The binder covers a patch of β-strands and adjoining loops on the lamin tail domain (LTD) of human prelamin-A/C, where hydrophobic side chains lie among charged and polar ones. It is a nanobody (VHH), numbered sequentially along its chain rather than by an antibody scheme. All structures and changes in binding described here come from computation, not experiment.

Target sequence: SSFSQHARTSGRVAVEEVDEEGKFVRLRNKSNEDQSMGNWQIKRQNGDDPLLTYRFPPKFTLKAGQVVTIWAAGAGATHSPPTDLVWKAQNTWGCGNSLRTALINSTGEEVAMRKLVR

Starting binder: EVQLVESGGGLVQPGRSLTLSCAASGFTFSNPEMGWYRQAPGKQRELVAAIYGSYILYIDSVRGRFTISRDNAKNSIYLQMNSLRPEDTALYYCARTDYTDDFQPNEIYWGQGTQVTVSS

Here is the predicted structure of the unmutated complex.
């Protein structure tokens, strides 16, 4: 069965794609302005599994129109800022029937999300 | 040194309510990420609810029934648990999560836990 997807974006940066096999999360700056994302977080909630939290480096900027992919360590990707960030402490983003990925700014506000449900 | 002390657990009948409290000490309670986790016998410890700034998160099985809150003046977080069910039976832990760089696991400080038993 395929996933239904629901997304919300209130700022410049959207959760553009969430890999169903837990390899990556991809964000896009959909605006014409750069977004400073130092210490922003991605929170991943897969059903009742333990919460996963990735924190961006202190000095990370996602340029207007650009994407960044945050790879789990087990995906075999190469760390290549600013386009590819590898989360070396975390083997997978996880799998399941309910995958919620949220982008949290430095003041703790959820500014984007994408939920996959099957 | 970080200390987290839970209280408020007990034995209750299904459909009743409990309020759990967690008093924190040993750090500045300005804006840490804190949360409630639970562990039933034979199961892994699972998140119940988390709070960070204005961000609040619940697992699906408790959404609409449980409410996490924080009182910075008392260095405390709370979990209001309404409409309790037998499957909510678990040892409930308060936690503080400190985030590290991409190469080290996050550091989690745990309390000792408070038992919640929901049984008729």
């Amino acid at each position: 069965s395929s996933f239904s997807q629901h997304a919300r974006t209130s700022g410049r940066v959207a959760v553009e794609e969430v890999d169903e096999e837990g390899k990556f999360v991809r964000l896009r700056n959909k605006s014409n302005e750069d977004q400073s994302m130092g210490n922003w977080q991605i929170k991943r909630q897969n059903g009742d599994d333990p919460l996963l939290t990735y924190r961006f480096p202190p000095k990370f900027t996602l340029k207007a129109g650009q994407v960044v992919t945050i790879w789990a360590a087990g995906a075999g990707a190469t760390h290549s800022p600013p386009t590819d960030l590898v989360w070396k402490a975390q083997n997978t983003w996880g799998c399941g029937n309910s995958l919620r990925t949220a982008l949290i700014n430095s003041t703790g506000e959820e500014v984007a999300m994408r939920k996959l449900v099957r | 040194e970080v200390q987290l002390v839970e209280s408020g657990g007990g034995l209750v009948q299904p459909g009743r309510s409990l309020t759990l409290s967690c008093a924190a000490s040993g750090f500045t309670f300005s804006n840490p990420e804190m949360g409630w986790y639970r562990q039933a016998p034979g199961k892994q410890r699972e998140l119940v609810a988390a709070i960070y700034g204005s961000y609040i998160l619940y697992i699906d099985s408790v959404r609409g029934r449980f409410t996490i809150s924080r009182d910075n003046a008392k260095n405390s977080i709370y979990l209001q648990m309404n409409s309790l069910r037998p499957e909510d039976t678990a040892l409930y832990y308060c936690a503080r999560t400190d985030y590290t760089d991409d190469f080290q696991p996050n550091e989690i400080y745990w309390g000792q836990g408070t038992q919640v038993t929901v049984s008729s």

In the starting model, E33 of CDR1 forms a salt bridge with target K43. In CDR2, Y52 and Y55 rest on target I104 and G108, while in CDR3, Y99 lies across target T53 and R55. Residues belong to the binder unless assigned to the target, and each candidate is compared with its parent, the best design so far.

The first candidate combines Y52N, Y99Q and F103A, and is predicted to bind more weakly than the parent. It has no reliable pose. The original rings cover target Q41, I104 and G108 (Y52), target T53 and R55 (Y99), and target K88 (F103). Removing so much packing surface is a plausible cause, though no single substitution can be blamed.

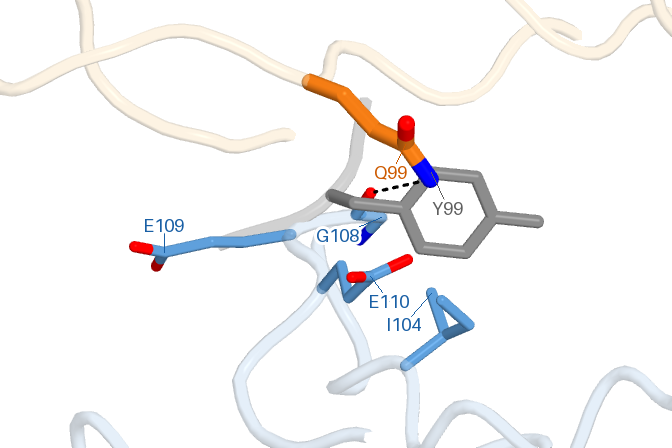
Y99Q near target I104, G108, E109 and E110, with the parent laid onto the new pose, the old side chain gray, the new one orange and target residues blue. In every panel, a dashed line is a polar contact in that particular model; the text goes by what most predictions agree on, which may be fewer bonds.

When G53L, Y55F and F103T are introduced into the parent, predicted binding is weakened. In the parent, G53 grazes target T107, Y55 sits against target K43 and I104, and F103 meets target K88. The candidate cannot be placed with confidence, so its contacts offer no explanation, and the starting design is retained.

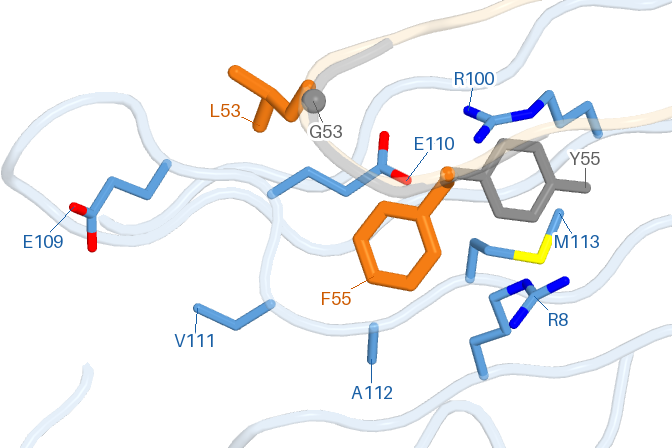
Y55F and G53L near target R100, E109, E110 and V111, with the parent superposed on the new pose.

Under Y55F and F103T alone, the interface is expected to become stronger. F55 keeps the packing on target K43 and I104 and the backbone hydrogen bond to target G108, suggesting that the hydroxyl is dispensable. T103 still reaches target K88, and Y52 gains a hydrogen bond to the backbone of target S106. Comparison with the previous candidate isolates G53L as harmful in this background, perhaps because the loop cannot accommodate leucine here. Y55F and F103T are carried forward.

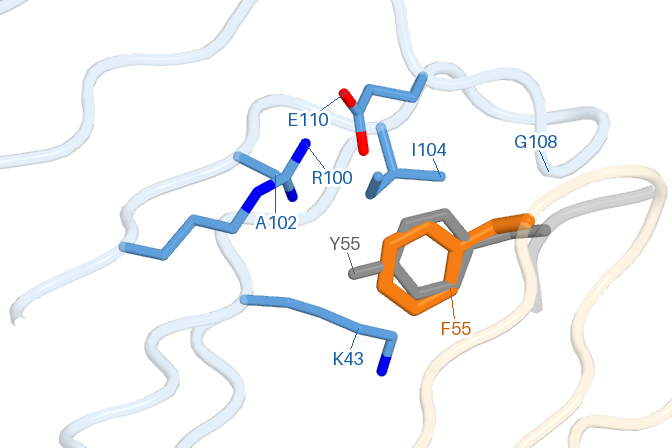
Y55F among target K43, I104, G108 and E110.

Together, S54K, Q104N and N106Q are predicted to make the nanobody bind better. Whereas Q104 only brushes target A89, the shorter N104 lies against target Y54 and R55 and hydrogen-bonds to the latter's backbone. K54 preserves a backbone bond to target G108, and Q106 remains at the fringe of target T53. The new CDR3 anchor may outweigh the hydrogen bonds lost to target K43 and K88, although its effect is not isolated. All three substitutions enter the parent.

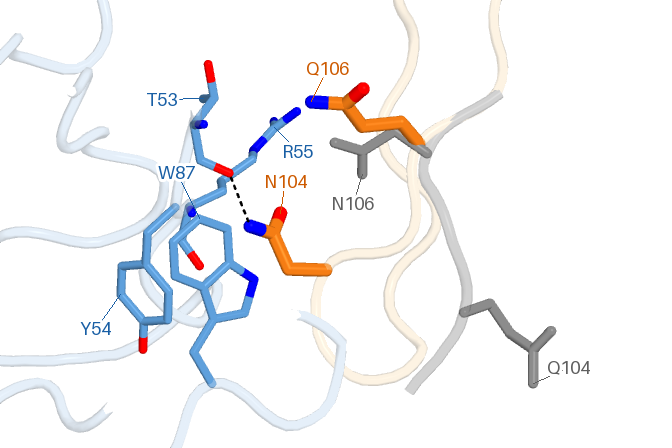
Q104N and N106Q beside target T53, Y54, R55 and W87, with the parent superposed on the new pose.

The candidate with Y99L and P105E looks, in the prediction, like a better binder than the parent. L99 gives up the tyrosine's hydrogen bond to target T53 but still covers target T53 and R55, and its backbone now bonds to that arginine. E33 picks up a hydrogen bond to target T53, which may explain why an aliphatic side chain suffices at 99. E105 makes marginal contact with target A89, where proline had no steady partner. Both substitutions are kept.

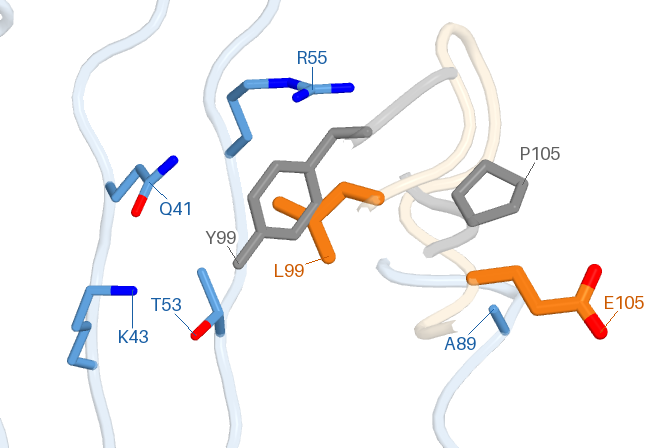
Y99L and P105E with target K43, T53, R55 and A89.

The T103S and N104Q candidate is expected to show weaker binding than the parent. N104 nestles against target R55 and W87. Glutamine keeps the hydrogen bonds to both but packs on target Y54 instead, so the extra methylene may spoil the fit. S103 also loses a light touch on target W87, and K54 loses a salt bridge to target E109. The parent stands.

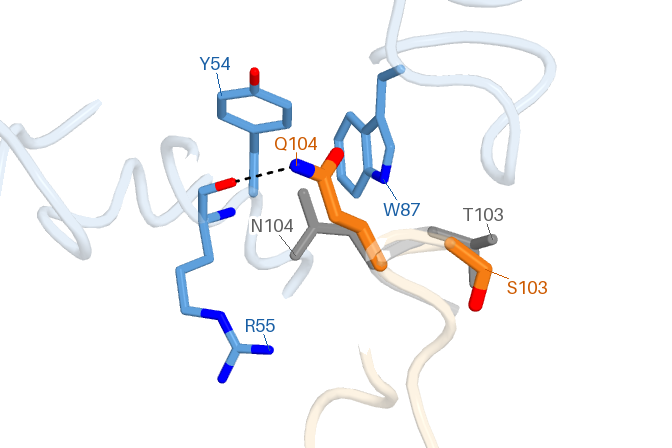
N104Q and T103S beside target Y54, R55 and W87.

Introducing Y52F and E107S weakens the computed binding. F52 retains the ring's packing on target Q41, K43, I104 and G108, but without a hydroxyl it cannot hydrogen-bond to that glutamine. Position 107 in CDR3 has no steady contact before or after. Contacts with target Q45, D48 and W87 lapse elsewhere while others form, leaving the cause uncertain, and neither substitution is adopted.

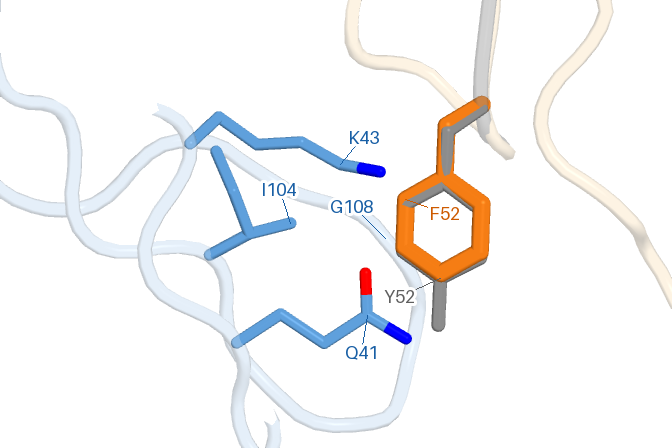
Y52F against target Q41, K43, I104 and G108.

With L57Q, T100D and N104D, the interface is expected to become far weaker. No dependable pose emerges. In the parent, L57 rests on target Q45, the T100 backbone bonds to target R55, and N104 bonds to that arginine's backbone. Aspartate lacks the side-chain hydrogen-bond donor of asparagine, and glutamine makes position 57 polar. Either could contribute, and the candidate is dropped.

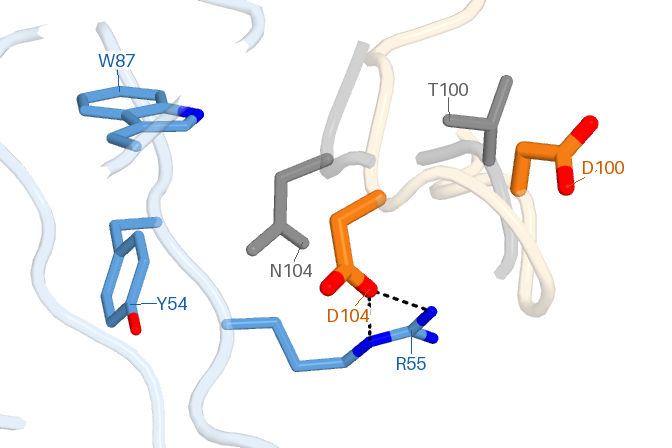
N104D and T100D near target Y54, R55 and W87.

Paired, Y52F and T100D leave the nanobody binding about the same in the prediction. F52 again keeps its packing and forfeits the bond to target Q41, while D100 loses the backbone bond to target R55 and only skims it. Q106 gains packing on target L52. Neither lost bond appears essential, and the parent is unchanged.

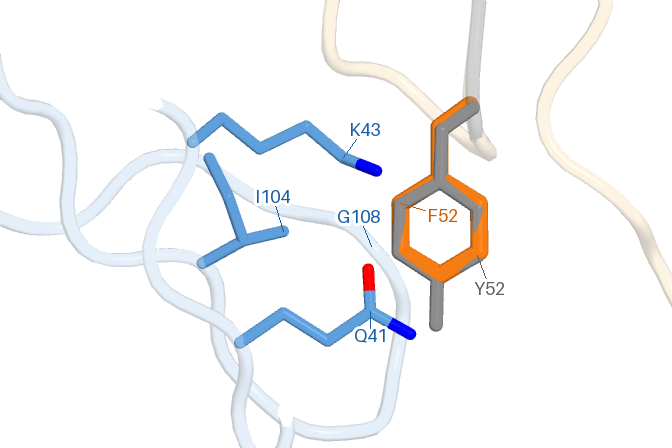
Y52F surrounded by target Q41, K43, I104 and G108.

The S30D, Y52F and G53L candidate is modelled as a slightly better binder than the parent. L53 packs against target T107 and G108, a loop that glycine hardly reaches, and F55 adds contact with target E110. These gains may offset the hydrogen bonds lost from position 52 to target Q41 and from K54 to target G108. Position 30 stays off the interface. Given the earlier result with G53L, tolerance of leucine seems to depend on the surrounding sequence, which now differs at both neighbours. This candidate becomes the parent.

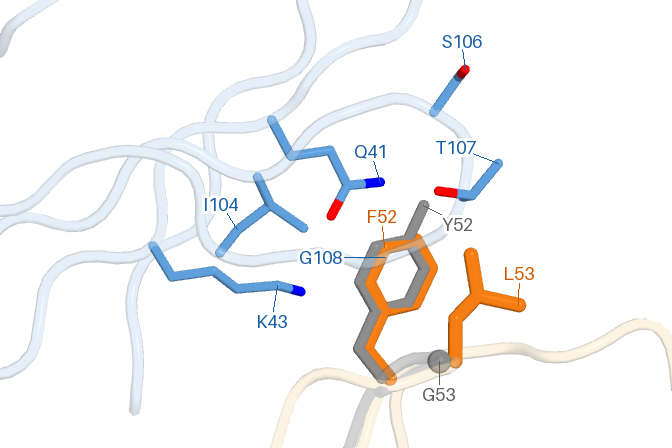
Y52F and G53L with target Q41, K43, I104, T107 and G108.

The D101P and E107T candidate is predicted to bind on par with the parent. Aspartate and proline at 101 both just graze target R55, and neither residue at 107 engages the target steadily. The result fits the peripheral placement of these CDR3 side chains, and the parent is retained.

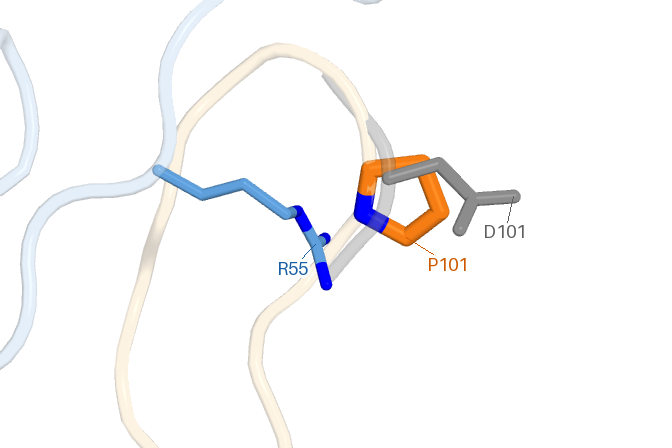
D101P beside target R55.

When T100D, D101P and E105K are introduced, predicted binding is essentially unchanged. K105 settles on target A89, which glutamate only brushes, and the backbone bond to target R55 passes from position 100 to L99. P101 stays marginal. Contacts from Y58 and I59 to target Q45 and D48 disappear, so gains and losses may cancel. Nothing is carried forward.

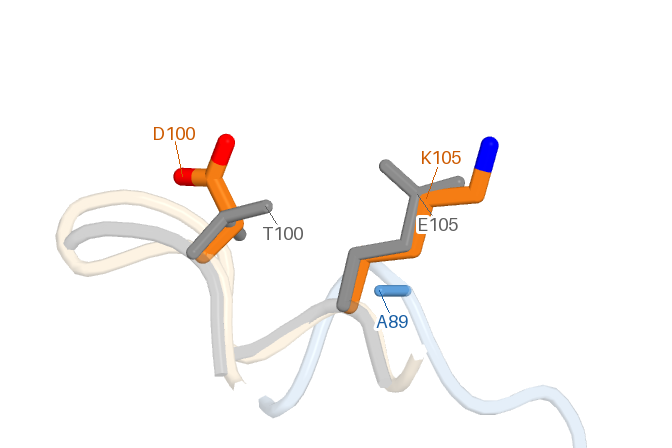
E105K and T100D, with target A89.

Under T100D and D101P alone, the modelled interface becomes neither stronger nor weaker. Both new residues touch target R55 only lightly, and the backbone bond from position 100 is again lost. Because this candidate differs from the previous one only at 105, the sign of the charge there appears to matter little. The parent remains.

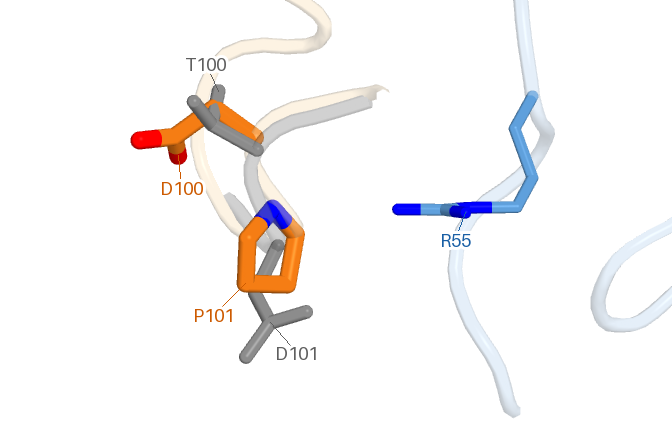
T100D and D101P next to target R55.

The combination of I56T and T100D is predicted to make the nanobody bind better. Position 56 in CDR2 has no steady target contact in either form, and D100 again cedes the backbone bond with target R55 to L99. K54 exchanges its salt bridge to target E109 for packing on target T107 and G108. Since T100D also occurs in neutral candidates, I56T may help by adjusting CDR2, but direct contacts do not establish this. Both substitutions are kept.

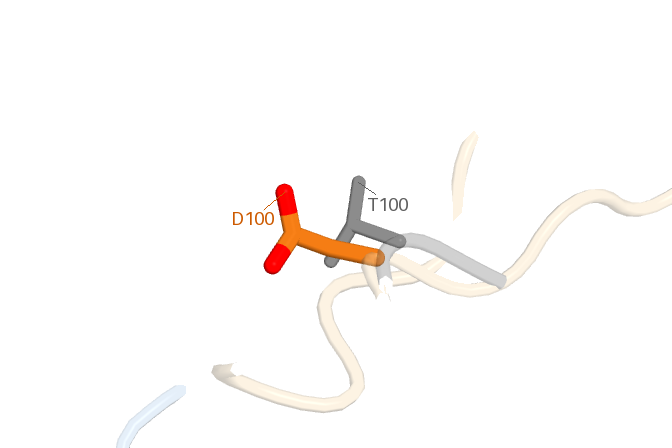
T100D, with no target residue close enough to be drawn.

The N31D, P32A and D101P candidate looks, by computation, like neither a better nor a worse binder than the parent. The CDR1 positions lack steady contacts before and after. In this parent D101 forms a salt bridge with target R55, which proline removes. New bridges from K54 to target E109 and from D60 to target K115 may compensate. The parent is retained.

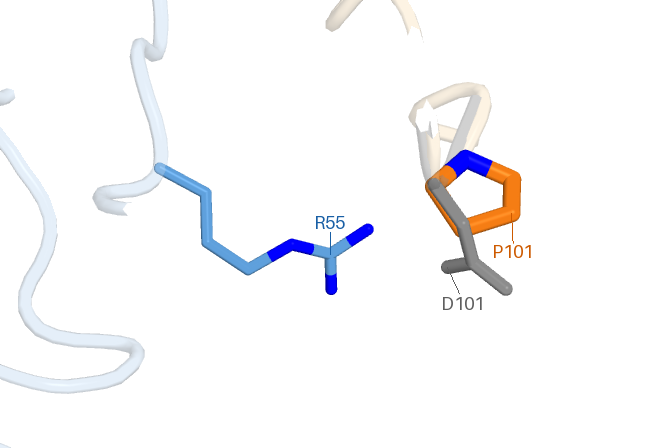
D101P alongside target R55.

With F55R, L57Y and T103N, the candidate is expected to bind far more weakly than the parent. Arginine at 55 gains a salt bridge to target E110, but abandons the packing on target K43 and I104, loses the backbone bond to target G108, and approaches the like charge of target R100. Y57 meets target K43 and L51, whereas leucine meets target Q45 and L51, and position 103 stays peripheral. F52 also leaves target I104, so uncovering this hydrophobic residue is a likely cost. The candidate is discarded.

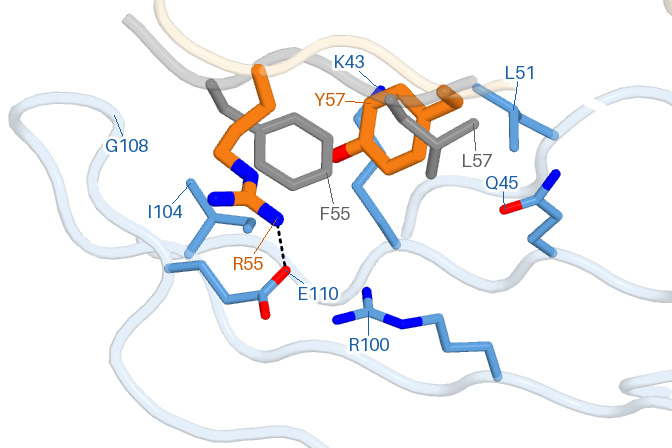
F55R and L57Y among target K43, Q45, L51, R100, I104 and E110.

When E33Y and L57H are introduced, predicted binding is greatly weakened. The pose is too uncertain to interpret. Tyrosine cannot reproduce the salt bridge from E33 to target K43, and histidine is a more polar partner than leucine for target L51. Either change could be responsible, and neither is kept.

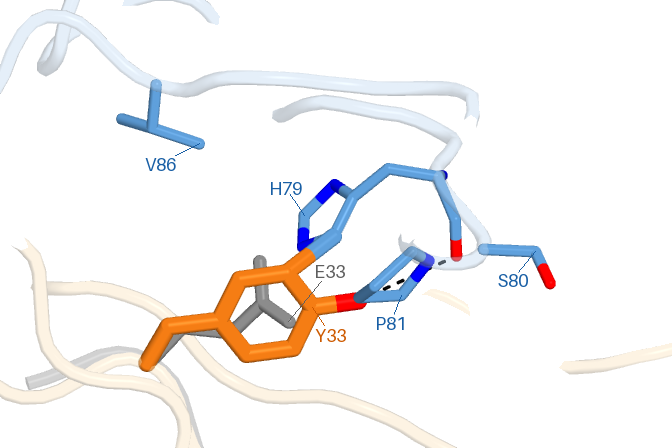
E33Y near target H79, S80, P81 and V86, with the parent superposed on the new pose.

Under K54H, F55Y and N104M, the interface is expected to become far weaker. No trustworthy pose is found. In the parent, K54 lines target T107 to E109, F55 covers target I104, and N104 engages target Y54, R55 and W87. Methionine cannot supply the amide's hydrogen bonding, and the restored hydroxyl at 55 may fit poorly, but the effects cannot be separated. The parent stands.

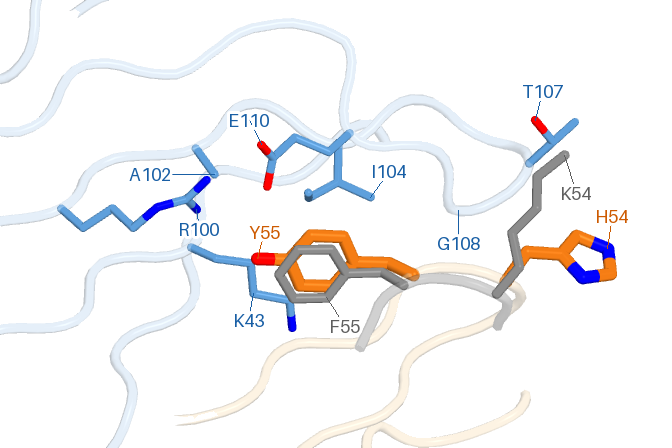
F55Y and K54H near target K43, I104, T107, G108 and E110.

The best design overall is therefore the one that acquires I56T and T100D. It also carries S30D, Y52F, G53L, S54K, Y55F, Y99L, F103T, Q104N, P105E and N106Q. It is predicted to bind far better than the starting nanobody, through a confidently modelled interface.

Final binder: EVQLVESGGGLVQPGRSLTLSCAASGFTFDNPEMGWYRQAPGKQRELVAAIFLKFTLYIDSVRGRFTISRDNAKNSIYLQMNSLRPEDTALYYCARTDLDDDTNEQEIYWGQGTQVTVSS

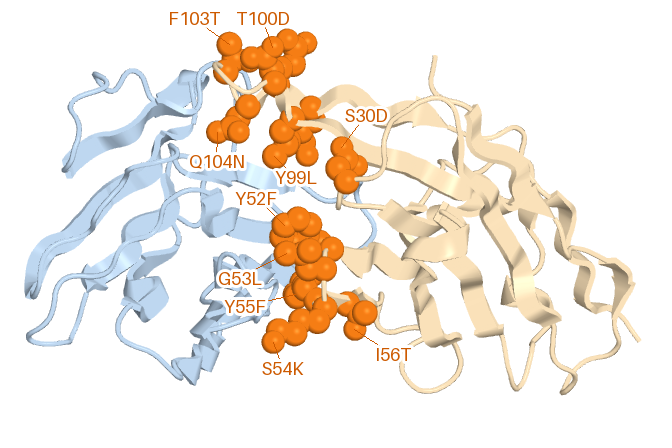
The final complex, with the target pale blue, the binder pale orange and side chains that differ from the start as orange spheres.

The predictions favor a binder that covers target I104 and K43 with aromatic rings at 52 and 55, phenylalanines in the best design, while L53 and K54 follow the target loop from T107 to E109. They favor keeping an acid at 33 opposite target K43 and leucine at 57 against target Q45 and L51. In CDR3, leucine at 99 suffices to cover target T53 and R55, and the short, neutral amide of N104 suits the site formed by target Y54, R55 and W87. Hydrogen bonds from framework Y37 and from Q106 to the target backbone extend this contact, whereas positions 101 and 105 tolerate variation.

Because the substitutions come in groups, the warnings are inferences. The predictions disfavor replacing the packing residues at 52 and 99 with smaller polar ones, placing a positive charge at 55 near target R100, removing the acid at 33, putting polar or aromatic residues at 57, and exchanging N104 for a longer or acidic side chain.